Designing a minibinder against bacterial ribosomal protein bS6

The site on bS6, a protein of the small ribosomal subunit, is a face of beta strands and a neighboring loop where oily and aromatic side chains lie among charged ones. A binder has to cover the greasy patches without stranding the charges. All binding verdicts here are predictions from modeled structures, and nothing is measured.

Target sequence: MRQYETTFIIDPDLSEDGRGQIFEKIRTLIEKEKGLIVDFDEWGQRKLAYEIRKKTRGYYVCVNFCGSTQLVDELERTSRLDDKVMKYMTILLEDDVDVDKVKAKMAEIKKTKEEAEKKASEKDMDASDDDSADFDDTTDEEVESDKEEA

Starting binder, 64 residues: QPFEDFLWSKFMPKIYLMVRKRLKENGLPDKPMRVFLVVQEVLARGDYKNPDDVVDIVYEEIKQ

Co-folded model of the target and the binder:
Amino acid sequence: MRQYETTFIIDPDLSEDGRGQIFEKIRTLIEKEKGLIVDFDEWGQRKLAYEIRKKTRGYYVCVNFCGSTQLVDELERTSRLDDKVMKYMTILLEDDVDVDKVKAKMAEIKKTKEEAEKKASEKDMDASDDDSADFDDTTDEEVESDKEEA
Amino acid sequence: QPFEDFLWSKFMPKIYLMVRKRLKENGLPDKPMRVFLVVQEVLARGDYKNPDDVVDIVYEEIKQ
Repeated sequence: MRQYETTFIIDPDLSEDGRGQIFEKIRTLIEKEKGLIVDFDEWGQRKLAYEIRKKTRGYYVCVNFCGSTQLVDELERTSRLDDKVMKYMTILLEDDVDVDKVKAKMAEIKKTKEEAEKKASEKDMDASDDDSADFDDTTDEEVESDKEEA
Repeated sequence: QPFEDFLWSKFMPKIYLMVRKRLKENGLPDKPMRVFLVVQEVLARGDYKNPDDVVDIVYEEIKQ
């Protein structure tokens, strides 16, 4: 099984519900094709480097997933046919991944996020200067923004 | 549209991946959003002589 990253640029004029329907299509397709969604990272609305379909902005989302080349072919085929998907770009991150290791990393990241949230709510346990940099005991894995969810 | 689509299909994926790999090989954070957006910004500036220079430009801007 391979690990990929697909970045989508979605029509910025969609409602939150319209955008959410596209995201559910993506999630359902990955799951139907026996893939594993590792991260679903919305970057939000941003200025385009060049005009696409007479729009100067787009809504960006970056999906990290494990799957087959057949999954990628179907994801890109579906995206090519969807008028609300302005652009998409897939890169291959890893040729051969151990899915169980990937799942274990995802569970560890979830646990670290929950612990950081707990620490933030219990931050009054001492009056000394607390450097929240201690939250960075995670490694620089595939998810660089996991610290912000603390 | 056709020229911009050509730039996207021809250069964006390759440059993005090369920068991500170079950052990783040098032990630097390869944050997807920052790399993606900086590659787009440098490509849009167009102040490079050939596409091979873009990887170096993006890498140095991120490394700082």

The binder meets the site mainly through its first two helices. Each variant is made from, and compared with, the best design so far, called the reference.

In the binder's first helix, Pro13 rests on target Met89, while Tyr16 hydrogen-bonds to target Glu5 and lies against Met89 and Ile91. Binder Leu28, in a loop, has no lasting contact. Is the P13S, Y16W, L28Y variant a predicted gain, a loss or neutral? A large loss. Ser13 still meets Met89 and Tyr28 stays free, while Trp16 reaches target Trp43 and Cys62 but loses Glu5. The bulkier ring may fit poorly, though losing the proline could matter as much.

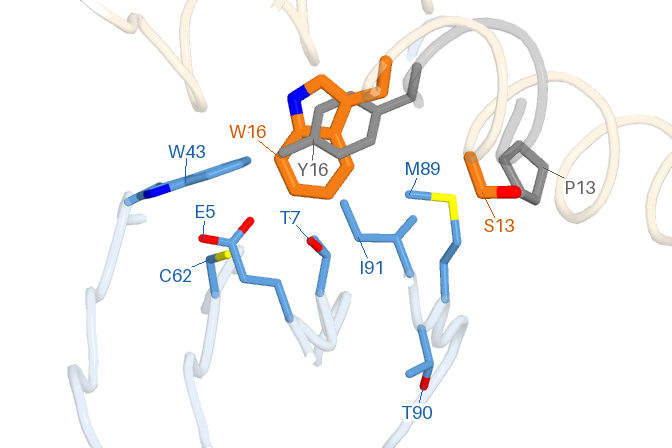
Y16W and P13S near target Glu5, Trp43, Met89 and Ile91, with old side chains gray, new ones orange and target residues blue. The close-ups each come from a single predicted structure, whose polar contacts are dashed; the discussion ignores those that don't recur across predictions.

In the second helix, binder Met33 touches target Trp43 and Arg46, and Leu37 touches Arg46. Binder Phe36 nestles among target Thr7, Trp43, Tyr60 and Met89. Are M33E, F36V and L37A together harmful or helpful? Very harmful in the model, which finds no reliable placement for the binder. Shrinking Phe36 and Leu37 probably hollows out the interface, but no single mutation can be blamed.

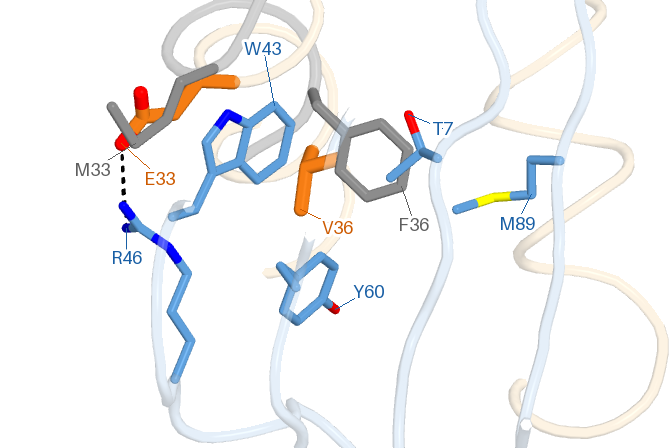
F36V and M33E with target Thr7, Trp43, Arg46, Tyr60 and Met89.

Binder Arg20 forms a salt bridge with target Glu5, and Leu37 leans on target Arg46. Does the R20L, L37Y variant retain less predicted affinity than the reference? Yes, it retains less. Leu20 only grazes target Ile91, and Tyr37 only grazes target Lys47. Both original contacts are gone, and either could account for the drop.

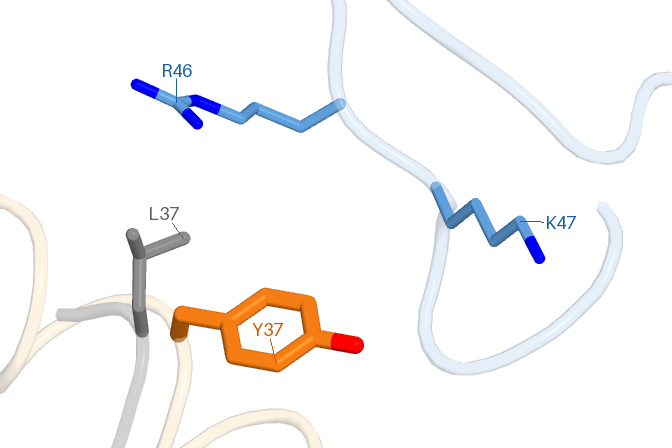
L37Y beside target Arg46 and Lys47.

Binder Trp8 lies against target Ile9, Lys87 and Met89. Does W8F strengthen the binder's hold? Yes, modeled binding is stronger, and this variant becomes the reference. Phe8 keeps Lys87 and Met89 but gives up Ile9. The smaller ring may settle more easily, although the contacts alone do not explain the gain.

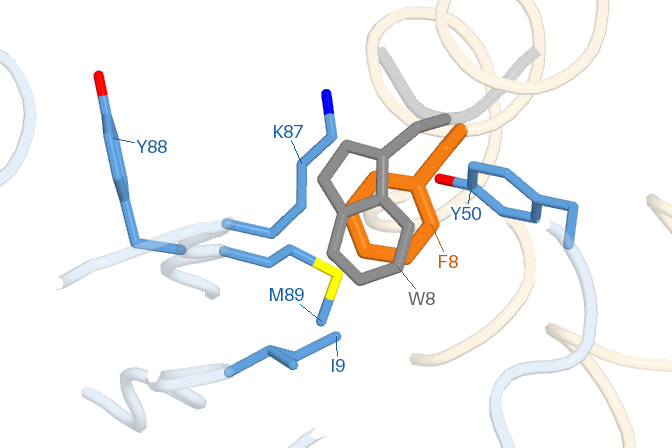
W8F among target Ile9, Tyr50, Lys87 and Met89.

Binder Glu4 touches target Tyr50, and Phe36 fills its largely nonpolar niche. Binder Gln40 rests on target Ala49 and hydrogen-bonds to Tyr60. Does the E4G, F36D, Q40I variant outperform the reference? No, it is predicted to underperform badly, with no dependable binding arrangement. Burying aspartate in place of a ring is a likely cause, though isoleucine also cannot make the hydrogen bond and glycine can loosen a helix.

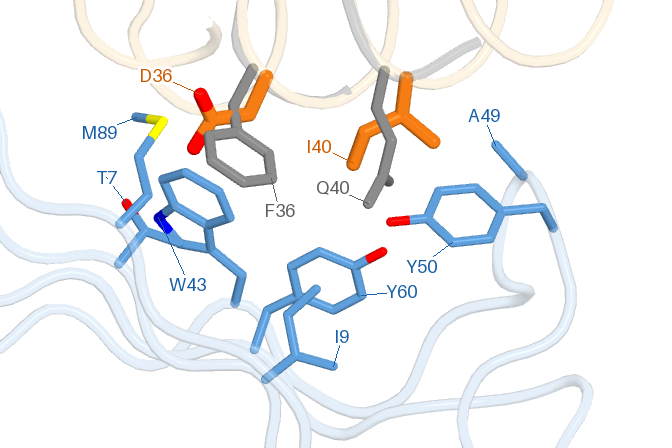
F36D and Q40I laid onto the reference pose, near target Thr7, Trp43, Ala49 and Tyr60.

Binder Asp5 hydrogen-bonds to target Tyr50 and pairs with Lys87, while binder Pro32 sits against target Trp43. Do D5R and P32H amount to a gain, a loss or no change? A predicted loss. His32 still meets Trp43, but Arg5 merely rests on Tyr50, without the hydrogen bond or salt bridge. Putting a positive charge near Lys87 is a plausible cost.

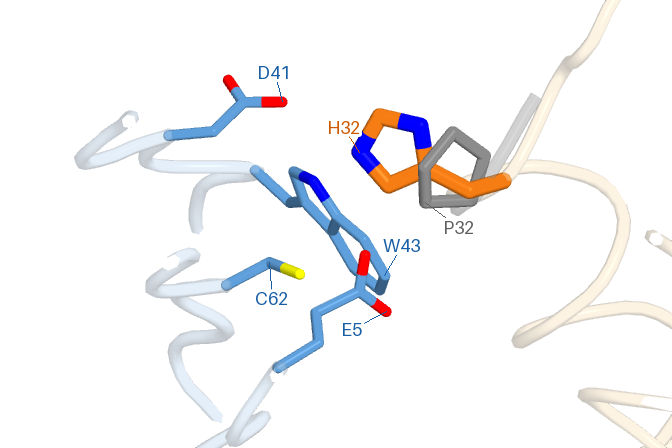
P32H with target Glu5, Asp41, Trp43 and Cys62.

Binder Met33 lies on target Trp43 and Arg46, and Gln40 on target Ala49, with a hydrogen bond to Tyr60. Is the pair M33E and Q40E harmful or helpful? Helpful, by prediction, and both are carried into a new reference. Glu33 keeps Trp43 and forms a salt bridge with Arg46. Glu40 keeps its hydrogen bond and also presses against Tyr60. The new charge pair is an appealing explanation, but neither mutation is tested alone. The earlier collapse involving M33E now seems more likely due to F36V or L37A.

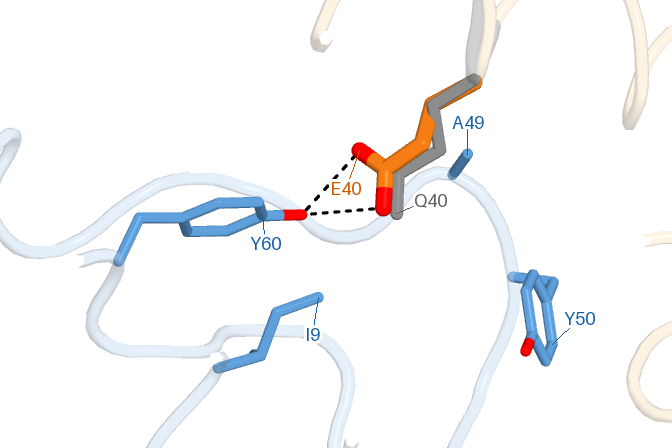
Q40E near target Ile9, Ala49, Tyr50 and Tyr60.

Binder Lys10, in the first helix, makes no persistent target contact. Does the K10P variant keep less affinity than the reference? Yes, less is predicted. Pro10 does not engage the target either, yet binder Asp5 loses its bonds to target Tyr50 and Lys87. Proline lacks the backbone NH that helps hold a helix together, so it may distort the segment that positions Asp5.

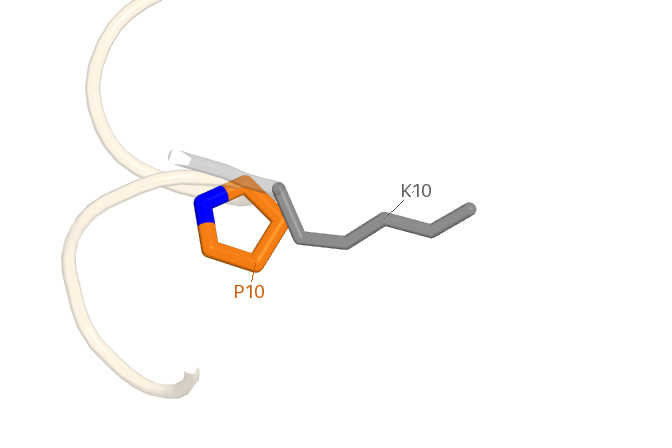
K10P, with no target residue close enough to be drawn.

Binder Arg20 still pairs with target Glu5. Does R20Y tighten the binder's grip? No, predicted binding is far weaker, and the model cannot settle on a placement. Tyrosine cannot replace the positive charge. Together with the loss involving R20L, this suggests that the salt bridge is an anchor, with the ring's bulk perhaps adding to the harm.

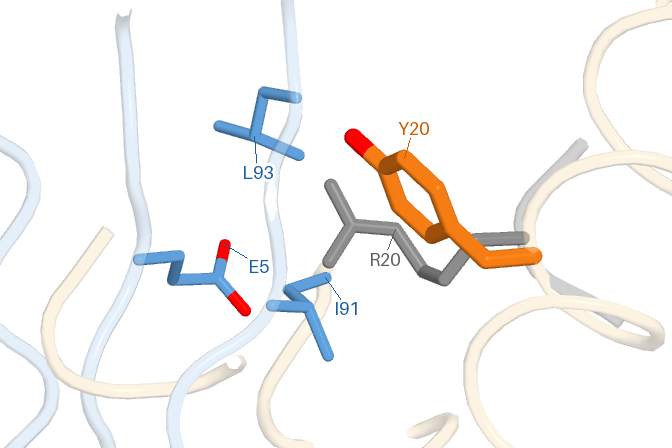
R20Y laid onto the reference pose, near target Glu5, Ile91 and Leu93.

Binder Glu4 touches target Tyr50, while Tyr16 bonds to target Glu5 and covers Met89 and Ile91. Does the E4Q, Y16D variant bind better than the reference? No, it is expected to bind worse. Gln4 keeps Tyr50, but Asp16 holds only Ile91. A negative charge beside nonpolar residues and the acidic Glu5 is the likelier culprit.

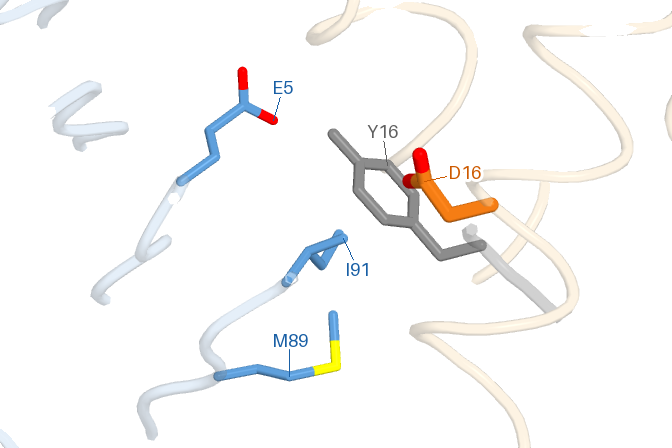
Y16D with target Glu5, Met89 and Ile91.

In the binder's second helix, Val39 has no regular target contact, Glu41 brushes target Ala49, and Ala44 rests on it. Is the V39T, E41Q, A44M variant a gain, a loss or neutral? A computed gain, and it becomes the reference. Thr39 and Gln41 behave much like their predecessors, but Met44 reaches target Tyr50 as well as Ala49. Binder Phe8 also picks up target Lys87 and Met89. Methionine's longer nonpolar chain may cover the loop better, though the credit belongs to the set.

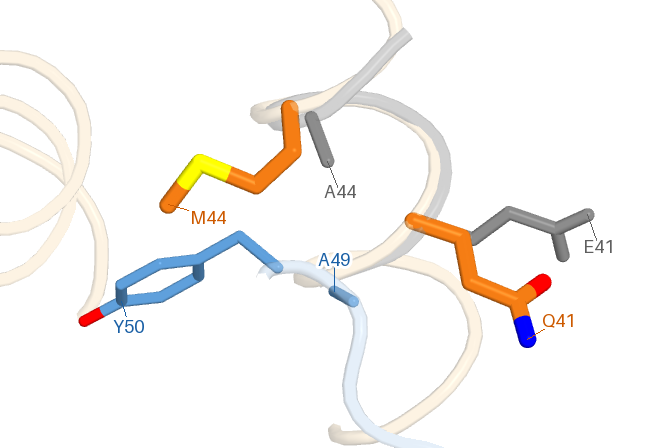
A44M and E41Q beside target Ala49 and Tyr50.

Binder Asp5 bonds to target Tyr50 and Lys87, Leu17 touches target Ile91, and Leu37 lies on target Arg46 and Tyr60. Do D5E, L17A and L37W help or harm the complex? They are predicted to harm it. The binder's new Glu5 hardly reaches either partner, Ala17 keeps Ile91, and Trp37 trades its neighbors for target Lys47. The right charge may not suffice at position 5 if the length is wrong, and tryptophan may be too big for position 37.

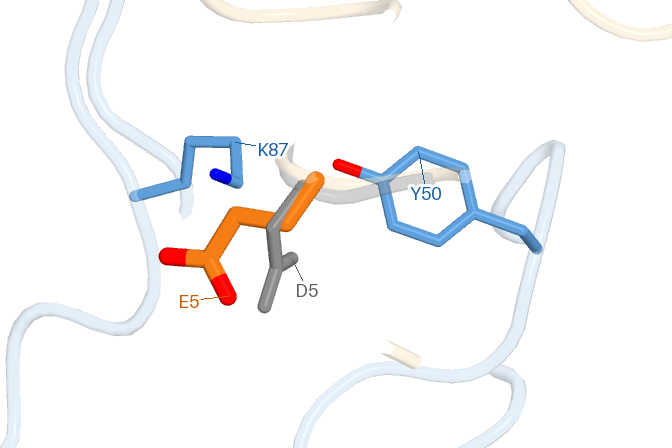
Binder mutation D5E near target Tyr50 and Lys87.

Binder Pro13 sits on target Met89. Does the P13L variant retain less affinity than the reference? Yes, much less in the model. Leu13 adds target Ile91, but the binder shifts: its Met12 leaves Met89, its Tyr16 no longer lies against target Glu5, and its Gln1 leaves target Tyr50. Since the smaller serine also belongs to a poor variant, proline's particular shape, or its effect on the helix, may be what counts.

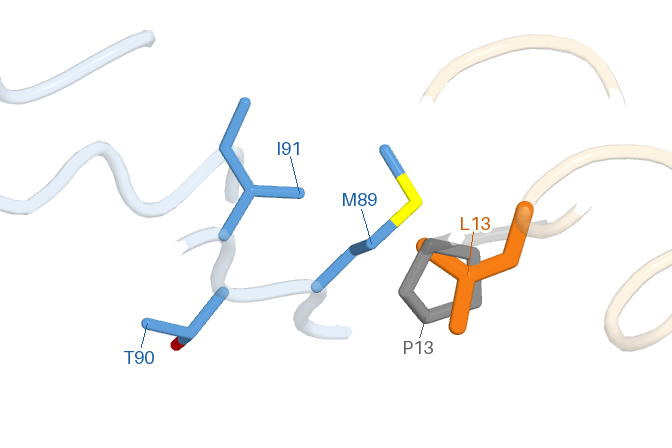
P13L with target Met89, Thr90 and Ile91.

Binder Glu4 touches target Tyr50, Pro32 and Glu33 touch target Trp43, and Glu33 pairs with Arg46. Do E4T, P32I and E33Y strengthen the hold? No, modeled binding weakens sharply. The new residues keep the same neighbors, but Tyr33 cannot form the salt bridge and the binder moves out of position. Losing the charge pair and crowding Trp43 may both contribute.

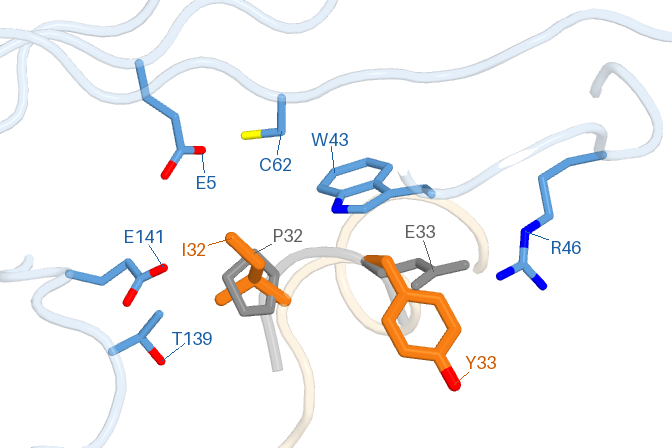
P32I and E33Y near target Trp43 and Arg46, with the old binder laid onto the new pose.

Gln1, at the binder's tip, rests on target Tyr50. Does the Q1K variant outperform the reference? No, they are predicted to perform alike, so the reference stands. Lys1 rests on Tyr50 too, suggesting that this end is tolerant of charge.

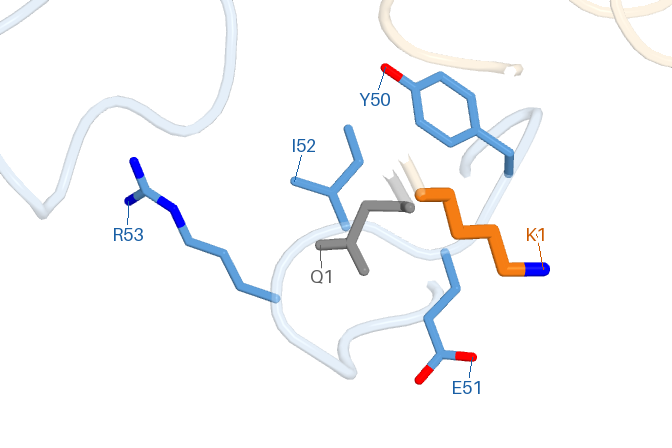
Q1K near target Tyr50, Glu51, Ile52 and Arg53.

Binder Gln1 touches target Tyr50, Phe3 has no stable contact, and Tyr16 engages target Glu5, Met89 and Ile91. Do Q1G, F3Y and Y16L bring a gain, a loss or neither? Neither, by prediction, and the reference is kept. Gly1 skims target Tyr50 and Glu51, Tyr3 stays free, and Leu16 only brushes Met89 and Ile91. The Tyr16 hydrogen bond thus appears dispensable here, so the earlier losses with tryptophan and aspartate may reflect bulk, charge or their companion mutations.

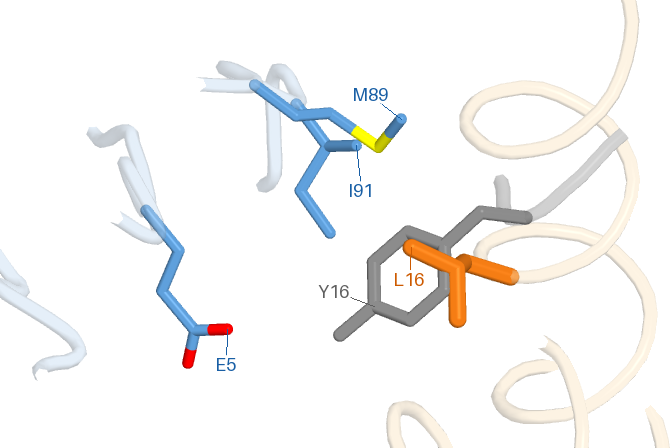
Y16L with target Glu5, Met89 and Ile91.

Binder Phe8 lies against target Lys87 and Met89. Is F8R harmful or helpful? Strongly harmful in the prediction. Arg8 finds no lasting partner, the binder shifts, and its Gln1, Glu4 and Asp5 lose their contacts with target Tyr50. A cation probably suits neither the oily methionine nor the positive lysine.

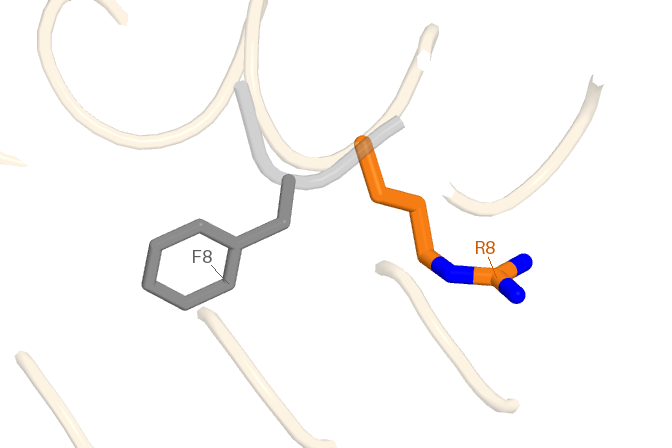
F8R with the old binder laid onto the new pose and no target residue close enough to be drawn.

Binder Phe36 contacts target Thr7, Trp43, Tyr60 and Met89, while Leu37 contacts target Arg46 and Tyr60. Does the F36L, L37F variant keep less affinity than the reference? Yes, it is expected to keep less. Leu36 no longer reaches Met89, and Phe37 has no consistent contact. Swapping the side chains preserves composition, but apparently not fit.

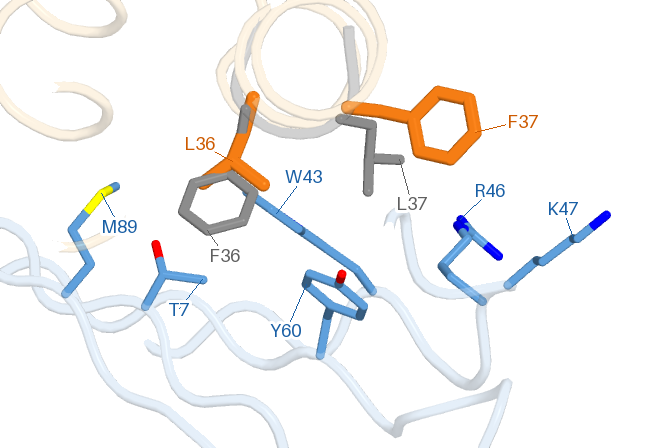
F36L and L37F among target Thr7, Trp43, Arg46, Tyr60 and Met89.

The best design carries W8F, M33E, V39T, Q40E, E41Q and A44M. It is predicted to bind far better than the starting binder, with a confidently modeled interface.

Final sequence: QPFEDFLFSKFMPKIYLMVRKRLKENGLPDKPERVFLVTEQVLMRGDYKNPDDVVDIVYEEIKQ

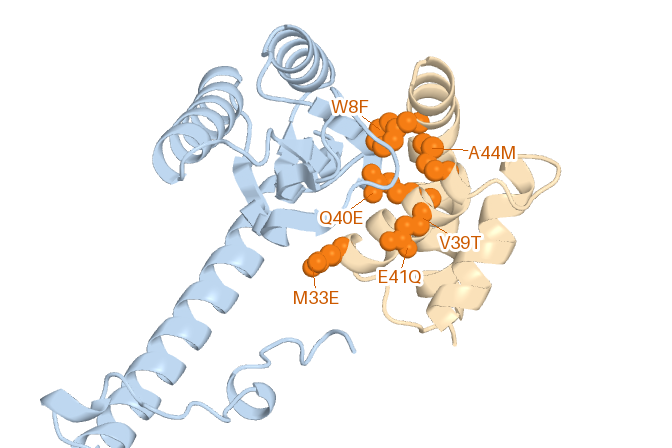
The final complex, with the target pale blue, the binder pale orange and side chains that differ from the start as orange spheres.

The predictions favor a closely fitted nonpolar center. Binder Phe8, Met12 and Pro13 gather around target Met89, Phe36 sits among target Thr7, Trp43, Tyr60 and Met89, and Leu37 lies on target Arg46 and Tyr60. Binder Pro32 meets target Trp43, and Met44 covers target Ala49 and Tyr50. Position 16 accepts tyrosine or, in the combination tried, leucine, while position 1 is forgiving.

Around that center, the predictions favor matched polar partners: binder Asp5 for target Lys87 and Tyr50, Arg20 for target Glu5, Glu33 for target Arg46, and Glu40 for target Tyr60. They argue against arginine at binder position 8, proline at 10, and replacing Pro13 or Arg20. With less certainty, because the mutations come in groups, they also discourage acids at 16 or 36, smaller residues at 36, rings at 37, and lengthening or reversing the charge of Asp5.